# Side-chain replacements in a minibinder against a LuxR-family regulator

A phenylalanine on a target helix, next to an aspartate and among several nonpolar side chains, distinguished the site examined here. The target was a two-component transcriptional regulator of the LuxR family from Burkholderiales, and the binder was a helical protein of 79 residues.

Target sequence: MSLSPFSRLHPACYALVVDDHPLVAQGMADFLGLHAAVAETRHAFDATSALRIVAAHGPPMLALVDFWLAEGASTSFIASLVAMSPGTRVLVTSADPHPAIALKARASGAHGFVHKGDPPETYHAAVTSVLRGQVWFDANATVLPSRSSAGCMAPREIRLAPADIGLTPRQGEILALVLDGLPNKPIASSLHLSEHTVKEHLTAILQKLEARNRVELIAKLRGVRIDGA

Starting binder sequence: SVERLREELRIMREWFAAVFERAPDMESAVEYAARLLRRVREQMERAPEAERELYAVAYEQLLGILDELLEERERAGRQ

Predicted starting complex, target first:
């Protein structure tokens, strides 16, 4: 008897690796193919190619997704995949040490995060855990970055578009200058705005990013660069 | 960037060793190694000039790792 055409959509028995570097994607896919729960692996270099694979073969049982793809953060792809296939487990990886990466991955619906510098045995354990319905995040992934966390990994910048954090392009320009340390008057001069307008935007930025004041905002976004600045 | 590529090639070498060591037999291990070496060469040919030396170094490092792993299997009497 054939299956009903309206049977509940179930993930296919393959793992999908999404990473913009072909050698890393291939290596991770090959390693995942050795995992007892994974019958087949596929890989894609970007979100568009990944979605074509999903369209052709159905949603994967597991997606291992690089946080930074050539076209930007993978957060929209992660959210779309989780929405279309709630049974798909998503594990995010990144070479970027900034603690905000894991927080954004979790907010996008991912079930775990592993640093690319972690040994392959850690990936195996993470895959096993998320396939069993558990999550794989360390304790720091549940809170915003603090001064101590930001101090540990300062050499690498995270590049975000204003829209990635809920800001208009104008607010992004203002935020970029705030992060450079400029007071409101020089910001207003640089952007050809009144100081009143800058203060109104800064108030909105503070509210959207849940910061009480300028100092807290700068501390929360240490190591972040706003695109288009 | 050159720095990002350097780190990713280092990570790729770690994944190669892990897969090779866990391959079920010598034939599978050699096939995997050959496939990876071909892909490194392909990426080198497509890469910008600034990045090609990094791929060439990675290729040589993979050959060295492969030689060491093959010697280990031969000492274990797997030949």
């Amino acid at each position: 008897m054939s299956l009903s055409p309206f049977s509940r959509l179930h993930p296919a028995c393959y793992a999908l690796v999404v990473d913009d570097h072909p050698l890393v994607a291939q290596g991770m896919a090959d390693f995942l193919g050795l995992h007892a729960a994974v019958a087949e692996t596929r890989h894609a270099f970007d979100a568009t190619s990944a979605l074509r694979i999903v369209a052709a073969h159905g949603p994967p049982m597991l997606a291992l997704v690089d946080f930074w793809l050539a076209e930007g953060a993978s957060t929209s792809f992660i959210a779309s995949l989780v929405a279309m296939s709630p049974g798909t487990r998503v594990l995010v990886t990144s070479a970027d040490p900034h603690p905000a990466i894991a927080l954004k991955a979790r907010a996008s619906g991912a079930h775990g995060f592993v640093h690319k510098g972690d040994p392959p045995e850690t990936y195996h354990a993470a895959v096993t855990s998320v396939l069993r319905g558990q999550v794989w995040f360390d304790a720091n992934a549940t809170v915003l970055p603090s001064r101590s966390s930001a101090g540990c990994m300062a050499p690498r910048e995270i590049r975000l578009a204003p829209a990635d954090i809920g800001l208009t392009p104008r607010q992004g320009e203002i935020l970029a200058l705030v992060l450079d340390g400029l007071p409101n008057k020089p910001i207003a001069s640089s952007l050809h705005l009144s100081e009143h307008t800058v203060k109104e935007h800064l108030t909105a930025i503070l509210q959207k990013l849940e910061a009480r004041n300028r100092v807290e905002l700068i501390a929360k976004l240490r190591g972040v660069r706003i695109d288009g600045a | 960037s050159v720095e990002r590529l350097r780190e990713e090639l280092r990570i790729m070498r770690e994944w190669f060793a892990a897969v090779f060591e866990r391959a079920p037999d010598m034939e599978s291990a050699v096939e995997y190694a050959a496939r990876l070496l071909r892909r490194v060469r392909e990426q080198m040919e497509r890469a910008p000039e600034a990045e090609r030396e990094l791929y060439a170094v990675a290729y040589e490092q993979l050959l060295g790792i492969l030689d060491e792993l093959l010697e280990e299997r031969e000492r274990a009497g797997r030949q």

All structures and effects on binding were computed, and none was measured. Each mutant was made from, and compared with, the best design so far, called the template. Residues belong to the binder unless identified as the target's.

## 1. Positions 8, 32 and 36

Asparagine in place of Glu8, histidine in place of Tyr32 and proline in place of Leu36 were predicted to diminish binding. Glu8 had formed a salt bridge with target Lys116, and Tyr32 had rested against target Asp30. The mutant could not be placed reliably, but proline may have disrupted the binder's second helix.

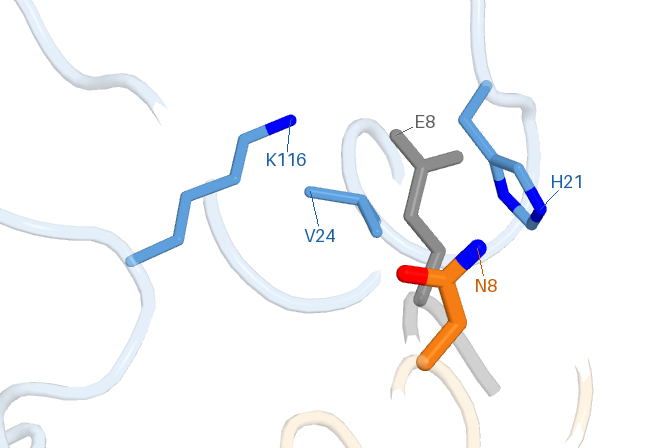
Asparagine (orange) in place of Glu8 (gray), with target His21, Val24 and Lys116 (blue). Only one of the repeated predictions is pictured each time, with dashes for its possible hydrogen bonds; the discussion ignores those that don't recur across predictions.

## 2. Positions 9 and 19

Alanine in place of Leu9 and glycine in place of Val19 were predicted to be deleterious. Leu9 had only grazed target Leu23, whereas Val19 had lain against target Asp30, Phe31 and Leu34. The new arrangement was uncertain; glycine plausibly removed that packing and loosened the first helix.

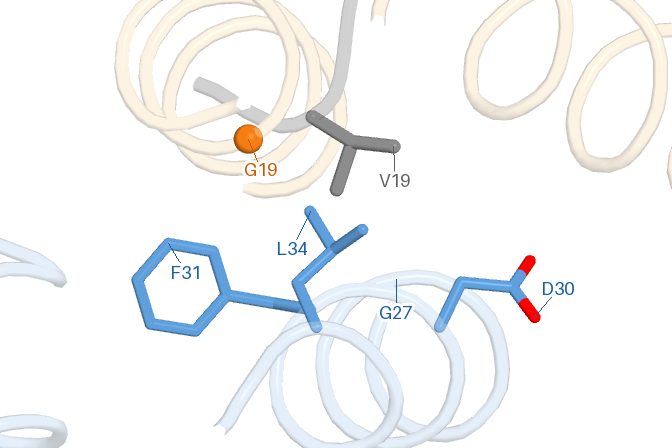
Glycine in place of Val19, with target Gly27, Asp30, Phe31 and Leu34.

## 3. Positions 12 and 36

Phenylalanine in place of Met12 and tyrosine in place of Leu36 were predicted to boost binding greatly. Phe12 retained methionine's contact with target Leu23. Leu36 had scarcely reached the target, but Tyr36 lay against target Gln26 and Asp30 and hydrogen-bonded to the latter. Arg4 also gained a hydrogen bond to target His21. Tyrosine's longer reach may have helped, although neither replacement was tested alone. This mutant became the template.

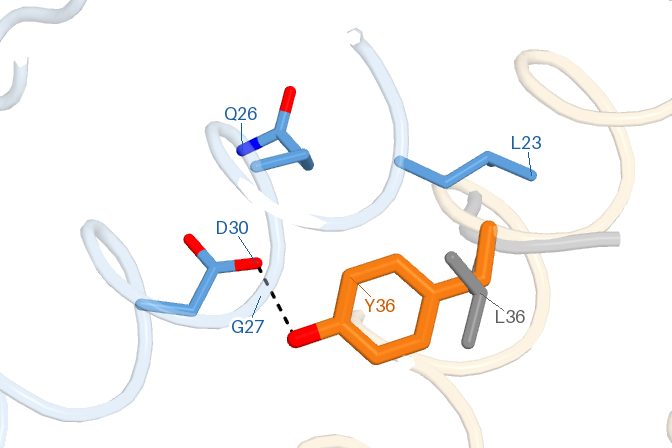
Tyrosine in place of Leu36, with target Leu23, Gln26, Gly27 and Asp30.

## 4. Positions 15 and 16

Phenylalanine in place of Trp15 and methionine in place of Phe16 were predicted to impair binding severely. Trp15 had covered a largely nonpolar patch formed by target Gly27, Met28, Phe31, Pro120 and Tyr123, while Phe16 had made no lasting target contact. No dependable complex emerged to show which replacement mattered.

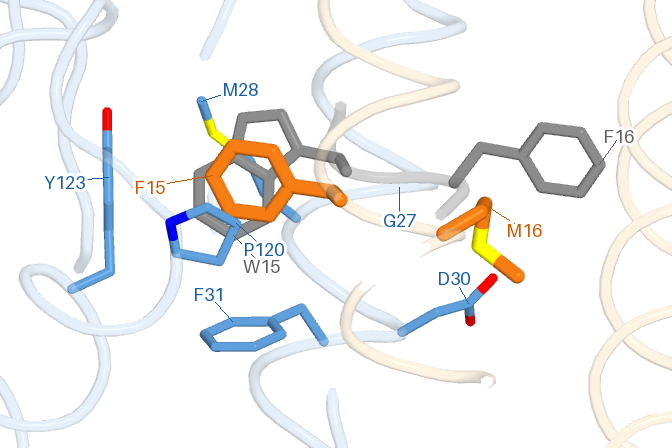
Phenylalanine in place of Trp15 and methionine in place of Phe16, with target Met28, Phe31, Pro120 and Tyr123.

## 5. Positions 32 and 55

With histidine in place of Tyr32 and serine in place of Tyr55, the mutant was expected to be a much weaker binder. Tyr32 had contacted target Asp30, and Tyr55 had brushed target Leu23. These modest contacts did not readily explain so large a loss, and the mutant's placement was unresolved.

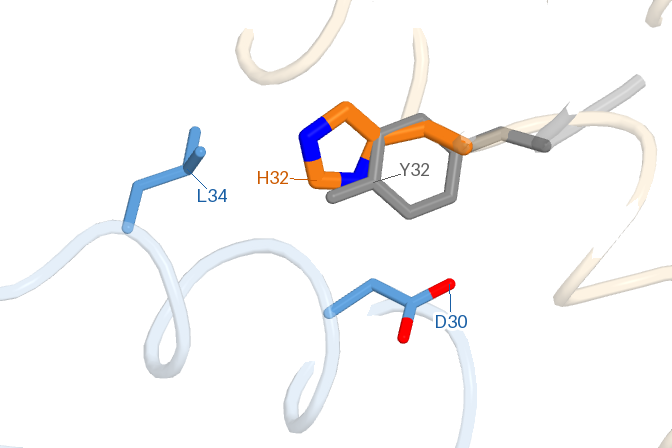
Histidine in place of Tyr32, with target Asp30 and Leu34.

## 6. Positions 8, 15 and 35

Phenylalanine in place of both Glu8 and Trp15, with asparagine in place of Arg35, was predicted to be strongly deleterious. Glu8 had touched target His21, Trp15 had occupied the nonpolar patch, and Arg35 had paired with target Asp30. The new contacts were uncertain, but neutral asparagine could not have preserved that salt bridge.

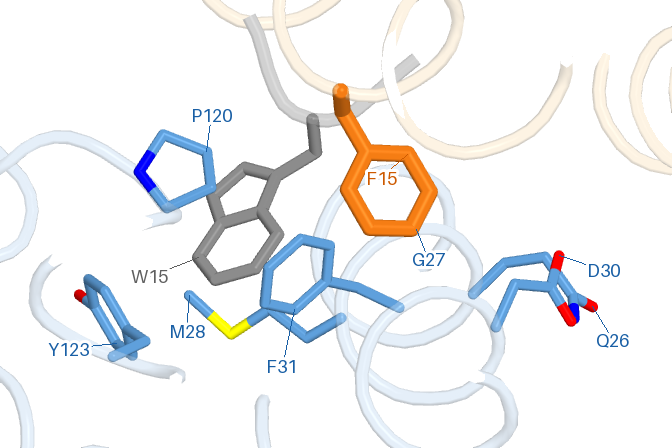
Phenylalanine in place of Trp15, overlaid on the template's pose, with target Met28, Phe31, Pro120 and Tyr123.

## 7. Positions 36 and 39

Phenylalanine in place of Tyr36 and lysine in place of Arg39 were predicted to be neutral. Hydrogen bonds to target Asp30 and Gln26 disappeared, but Phe36 met target Gly27 and Asp30, and Lys39 lay along target Pro22, Leu23 and Gln26. Leu9, Tyr32 and Gln43 also gained contacts, so added packing may have offset the lost bonds. The template was retained.

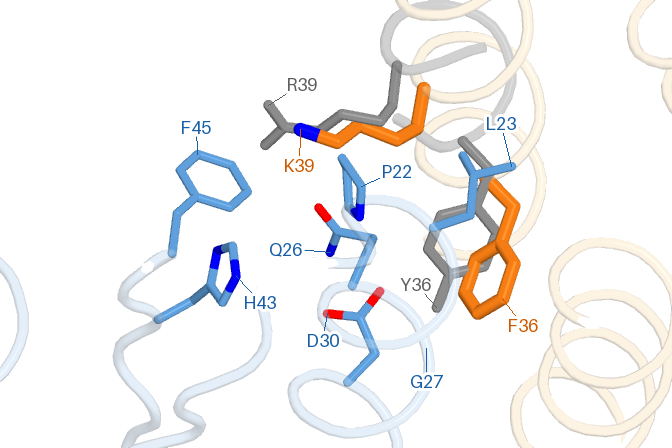
Phenylalanine in place of Tyr36 and lysine in place of Arg39, with target Pro22, Leu23, Gln26, Gly27 and Asp30.

## 8. Positions 4, 8 and 36

Glutamine in place of Arg4, methionine in place of Glu8 and phenylalanine in place of Tyr36 were predicted to diminish binding sharply. Arg4 had formed a salt bridge with target Asp20 and a hydrogen bond with target His21, which Glu8 also touched. No trustworthy placement was found. Because mutant 7 had tolerated Phe36, the first-helix replacements seemed the likelier cause.

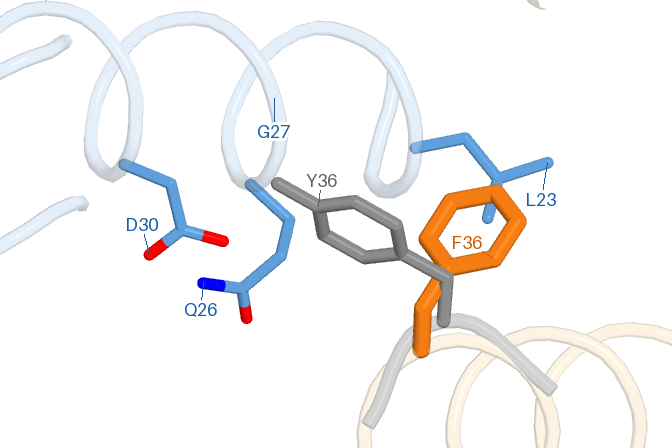
Phenylalanine in place of Tyr36, overlaid on the template's pose, with target Leu23, Gln26, Gly27 and Asp30.

## 9. Positions 18 and 35

Arginine in place of Ala18 and phenylalanine in place of Arg35 were expected to give a far weaker binder. Ala18 had sat against target Phe31 and Pro120, where arginine may have been too bulky, and Phe35 offered no charge to target Asp30. The modelled complex was too uncertain to separate these explanations.

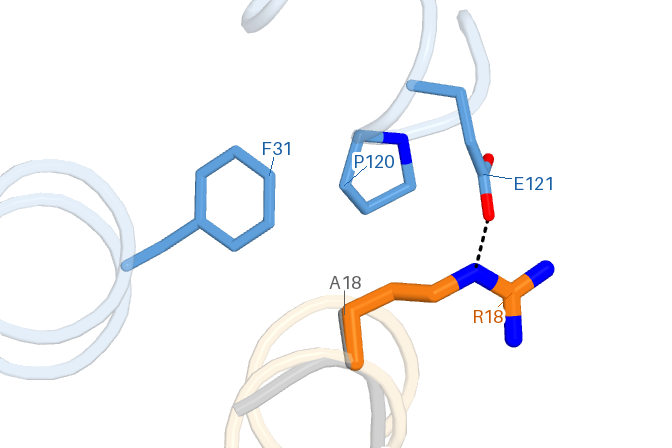
Arginine in place of Ala18, with target Phe31, Pro120 and Glu121.

## 10. Positions 15, 32 and 76

Phenylalanine in place of Trp15, with arginine in place of both Tyr32 and Ala76, was predicted to improve binding. Phe15 covered the same target residues as tryptophan, Arg32 only skimmed target Asp30, and Arg76 made no persistent contact. Attraction between Arg32 and the aspartate may have contributed, but the contacts did not establish a cause. Phe15 had also appeared in mutants 4 and 6, suggesting that its accompanying replacements mattered. All three replacements were carried forward.

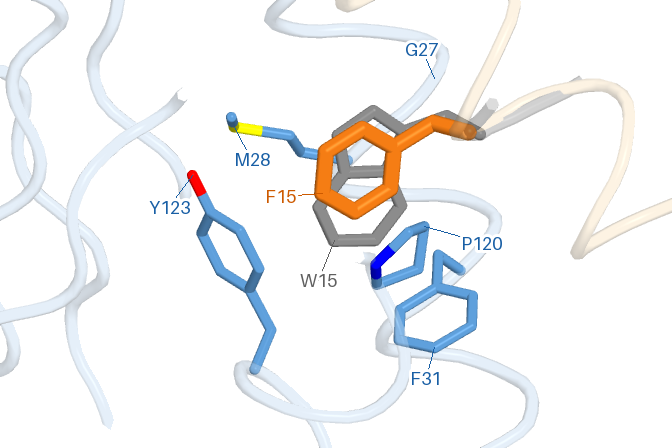
Phenylalanine in place of Trp15, the earlier binder overlaid on the new pose, with target Gly27, Met28, Phe31, Pro120 and Tyr123.

## 11. Positions 8 and 55

Asparagine in place of Glu8 and glutamine in place of Tyr55 were predicted to impair binding. Asn8 kept the contacts with target His21 and Val24 while removing a negative charge near target Asp20. Gln55, however, lost tyrosine's contact with target Leu23, as did Arg39, and Arg22 left target Phe31. Reduced cover of these nonpolar residues was a plausible cause.

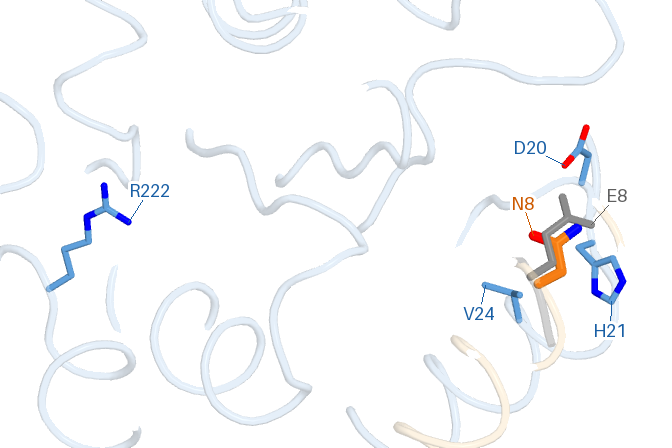
Asparagine in place of Glu8, with target Asp20, His21, Val24 and Arg222.

## 12. Positions 15 and 43

Methionine in place of Phe15 and glutamate in place of Gln43 were predicted to be highly deleterious. Met15 reached the same nonpolar patch and Glu43 still touched target Pro22, so the contacts left the loss unexplained. A flexible chain may have filled the patch less well than a ring, or a charge may have been unwelcome beside the proline.

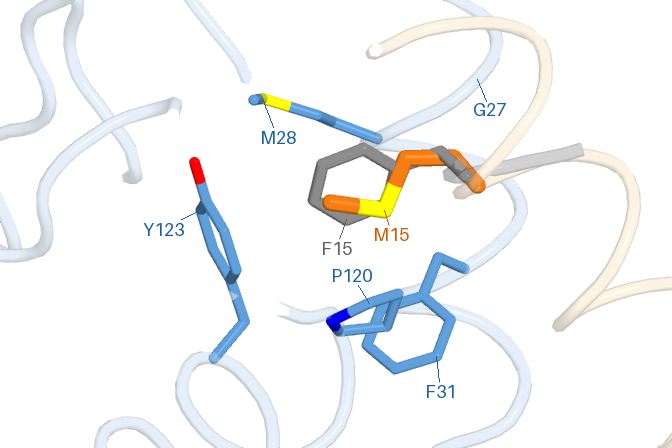
Methionine in place of Phe15, with target Gly27, Met28, Phe31, Pro120 and Tyr123.

## 13. Positions 8 and 14

With serine in place of both Glu8 and Glu14, the mutant was expected to be a stronger binder. Ser8 stayed against target His21, gave up target Val24 and no longer held a like charge near target Asp20. Ser14 preserved the contact with target Pro120, and Gln43 reached target Leu23. Reduced repulsion may have helped, although removing the charge at position 8 had not sufficed in mutant 11. Both serines entered the template.

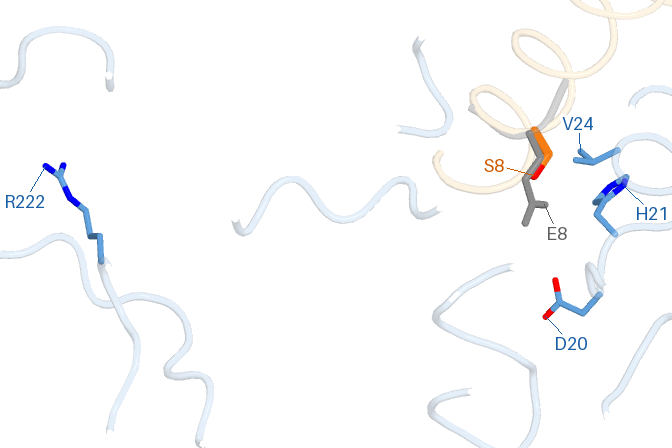
Serine in place of Glu8, with target Asp20, His21, Val24 and Arg222.

## 14. Positions 16, 31 and 34

Methionine in place of Phe16, arginine in place of Glu31 and glutamine in place of Ala34 were predicted to be beneficial. None of these positions consistently touched the target before or after, and Ser14 lost contact with target Pro120. The gain was presumably indirect, perhaps through helix packing or overall charge. This mutant became the template.

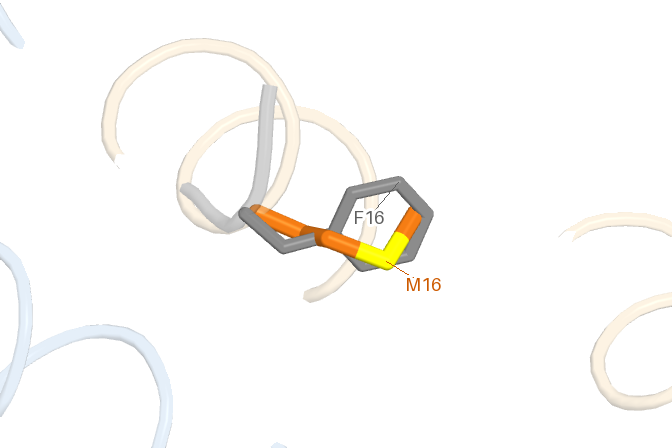
Methionine in place of Phe16, with no target residue close enough to be drawn.

## 15. Positions 5, 24 and 32

Tyrosine in place of Leu5, alanine in place of Pro24 and lysine in place of Arg32 were predicted to diminish binding. Tyr5 retained little of leucine's contact with target His21, and Ala24, in a loop, lost a faint contact with target Leu34. In this template Arg32 formed a salt bridge with target Asp30, whereas Lys32 merely rested against it. Hydrogen bonds from Arg39 to target Gln26 and from Tyr55 to target His21 also vanished. Any of these losses could have contributed.

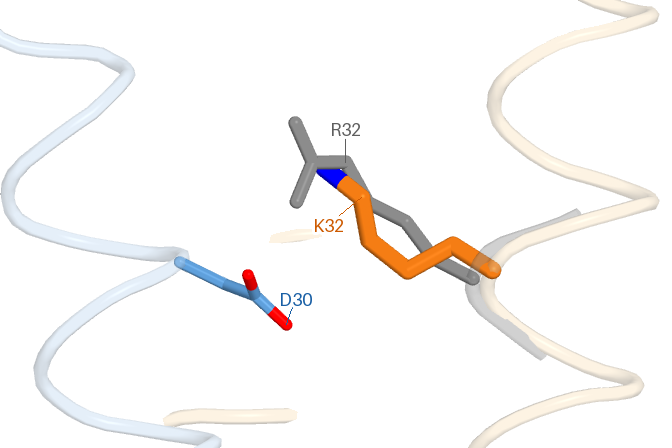
Lysine in place of Arg32, the template overlaid on the new pose, with target Asp30.

## 16. Positions 22, 37 and 39

Leucine in place of Arg22, glycine in place of Leu37 and glutamate in place of Arg39 were predicted to leave binding about unchanged. Leu22 lost arginine's salt bridge with target Glu121 and most of its contact with target Phe31, while position 37 remained off the interface. Glu39, like arginine, lay against target Leu23 and hydrogen-bonded to target Gln26, suggesting that positive charge was not essential there. The replacements were not adopted.

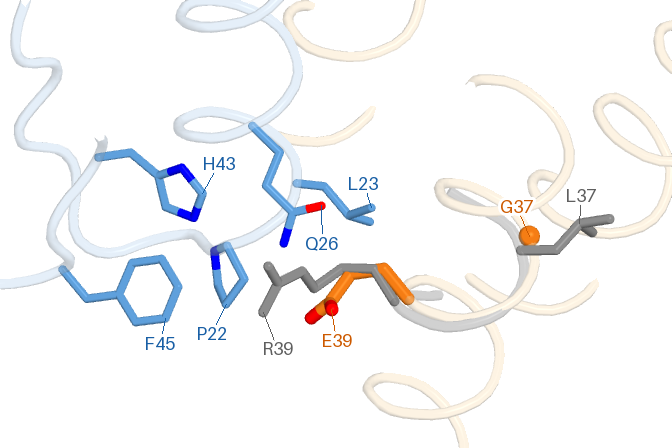
Glutamate in place of Arg39 and glycine in place of Leu37, with target Pro22, Leu23, Gln26, His43 and Phe45.

## The final design and the target's preferences

Mutant 14 was the best design overall and was expected to be a much stronger binder than the starting protein. It combined the replacements of mutants 3, 10, 13 and 14.

Final binder sequence: SVERLRESLRIFRSFMAAVFERAPDMESAVRRAQRYLRRVREQMERAPEAERELYAVAYEQLLGILDELLEERERRGRQ

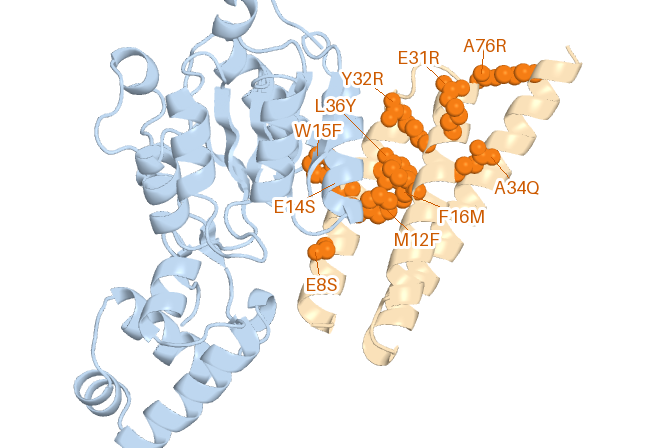
The final complex, with the target in pale blue, the binder in pale orange and side chains that differ from the start as orange spheres.

On the first helix, the predictions favored an aromatic ring at position 15 over the patch around target Phe31, flanked by small Ala18 and nonpolar Val19. Leu5 and a small, neutral Ser8 met target His21, while Phe12 joined Val40 and Tyr55 from the other helices in covering target Leu23. On the second helix, the favored design surrounded target Asp30 with Arg32, Arg35 and an aromatic residue at position 36. Position 39 accepted long polar side chains of either charge.

The predictions disfavored mutants with proline or glycine at helical interface positions, a bulky charged residue at 18, no ring at 15 or 55, or no arginine at 35. Because every mutant combined replacements, these preferences for individual positions remained inferences.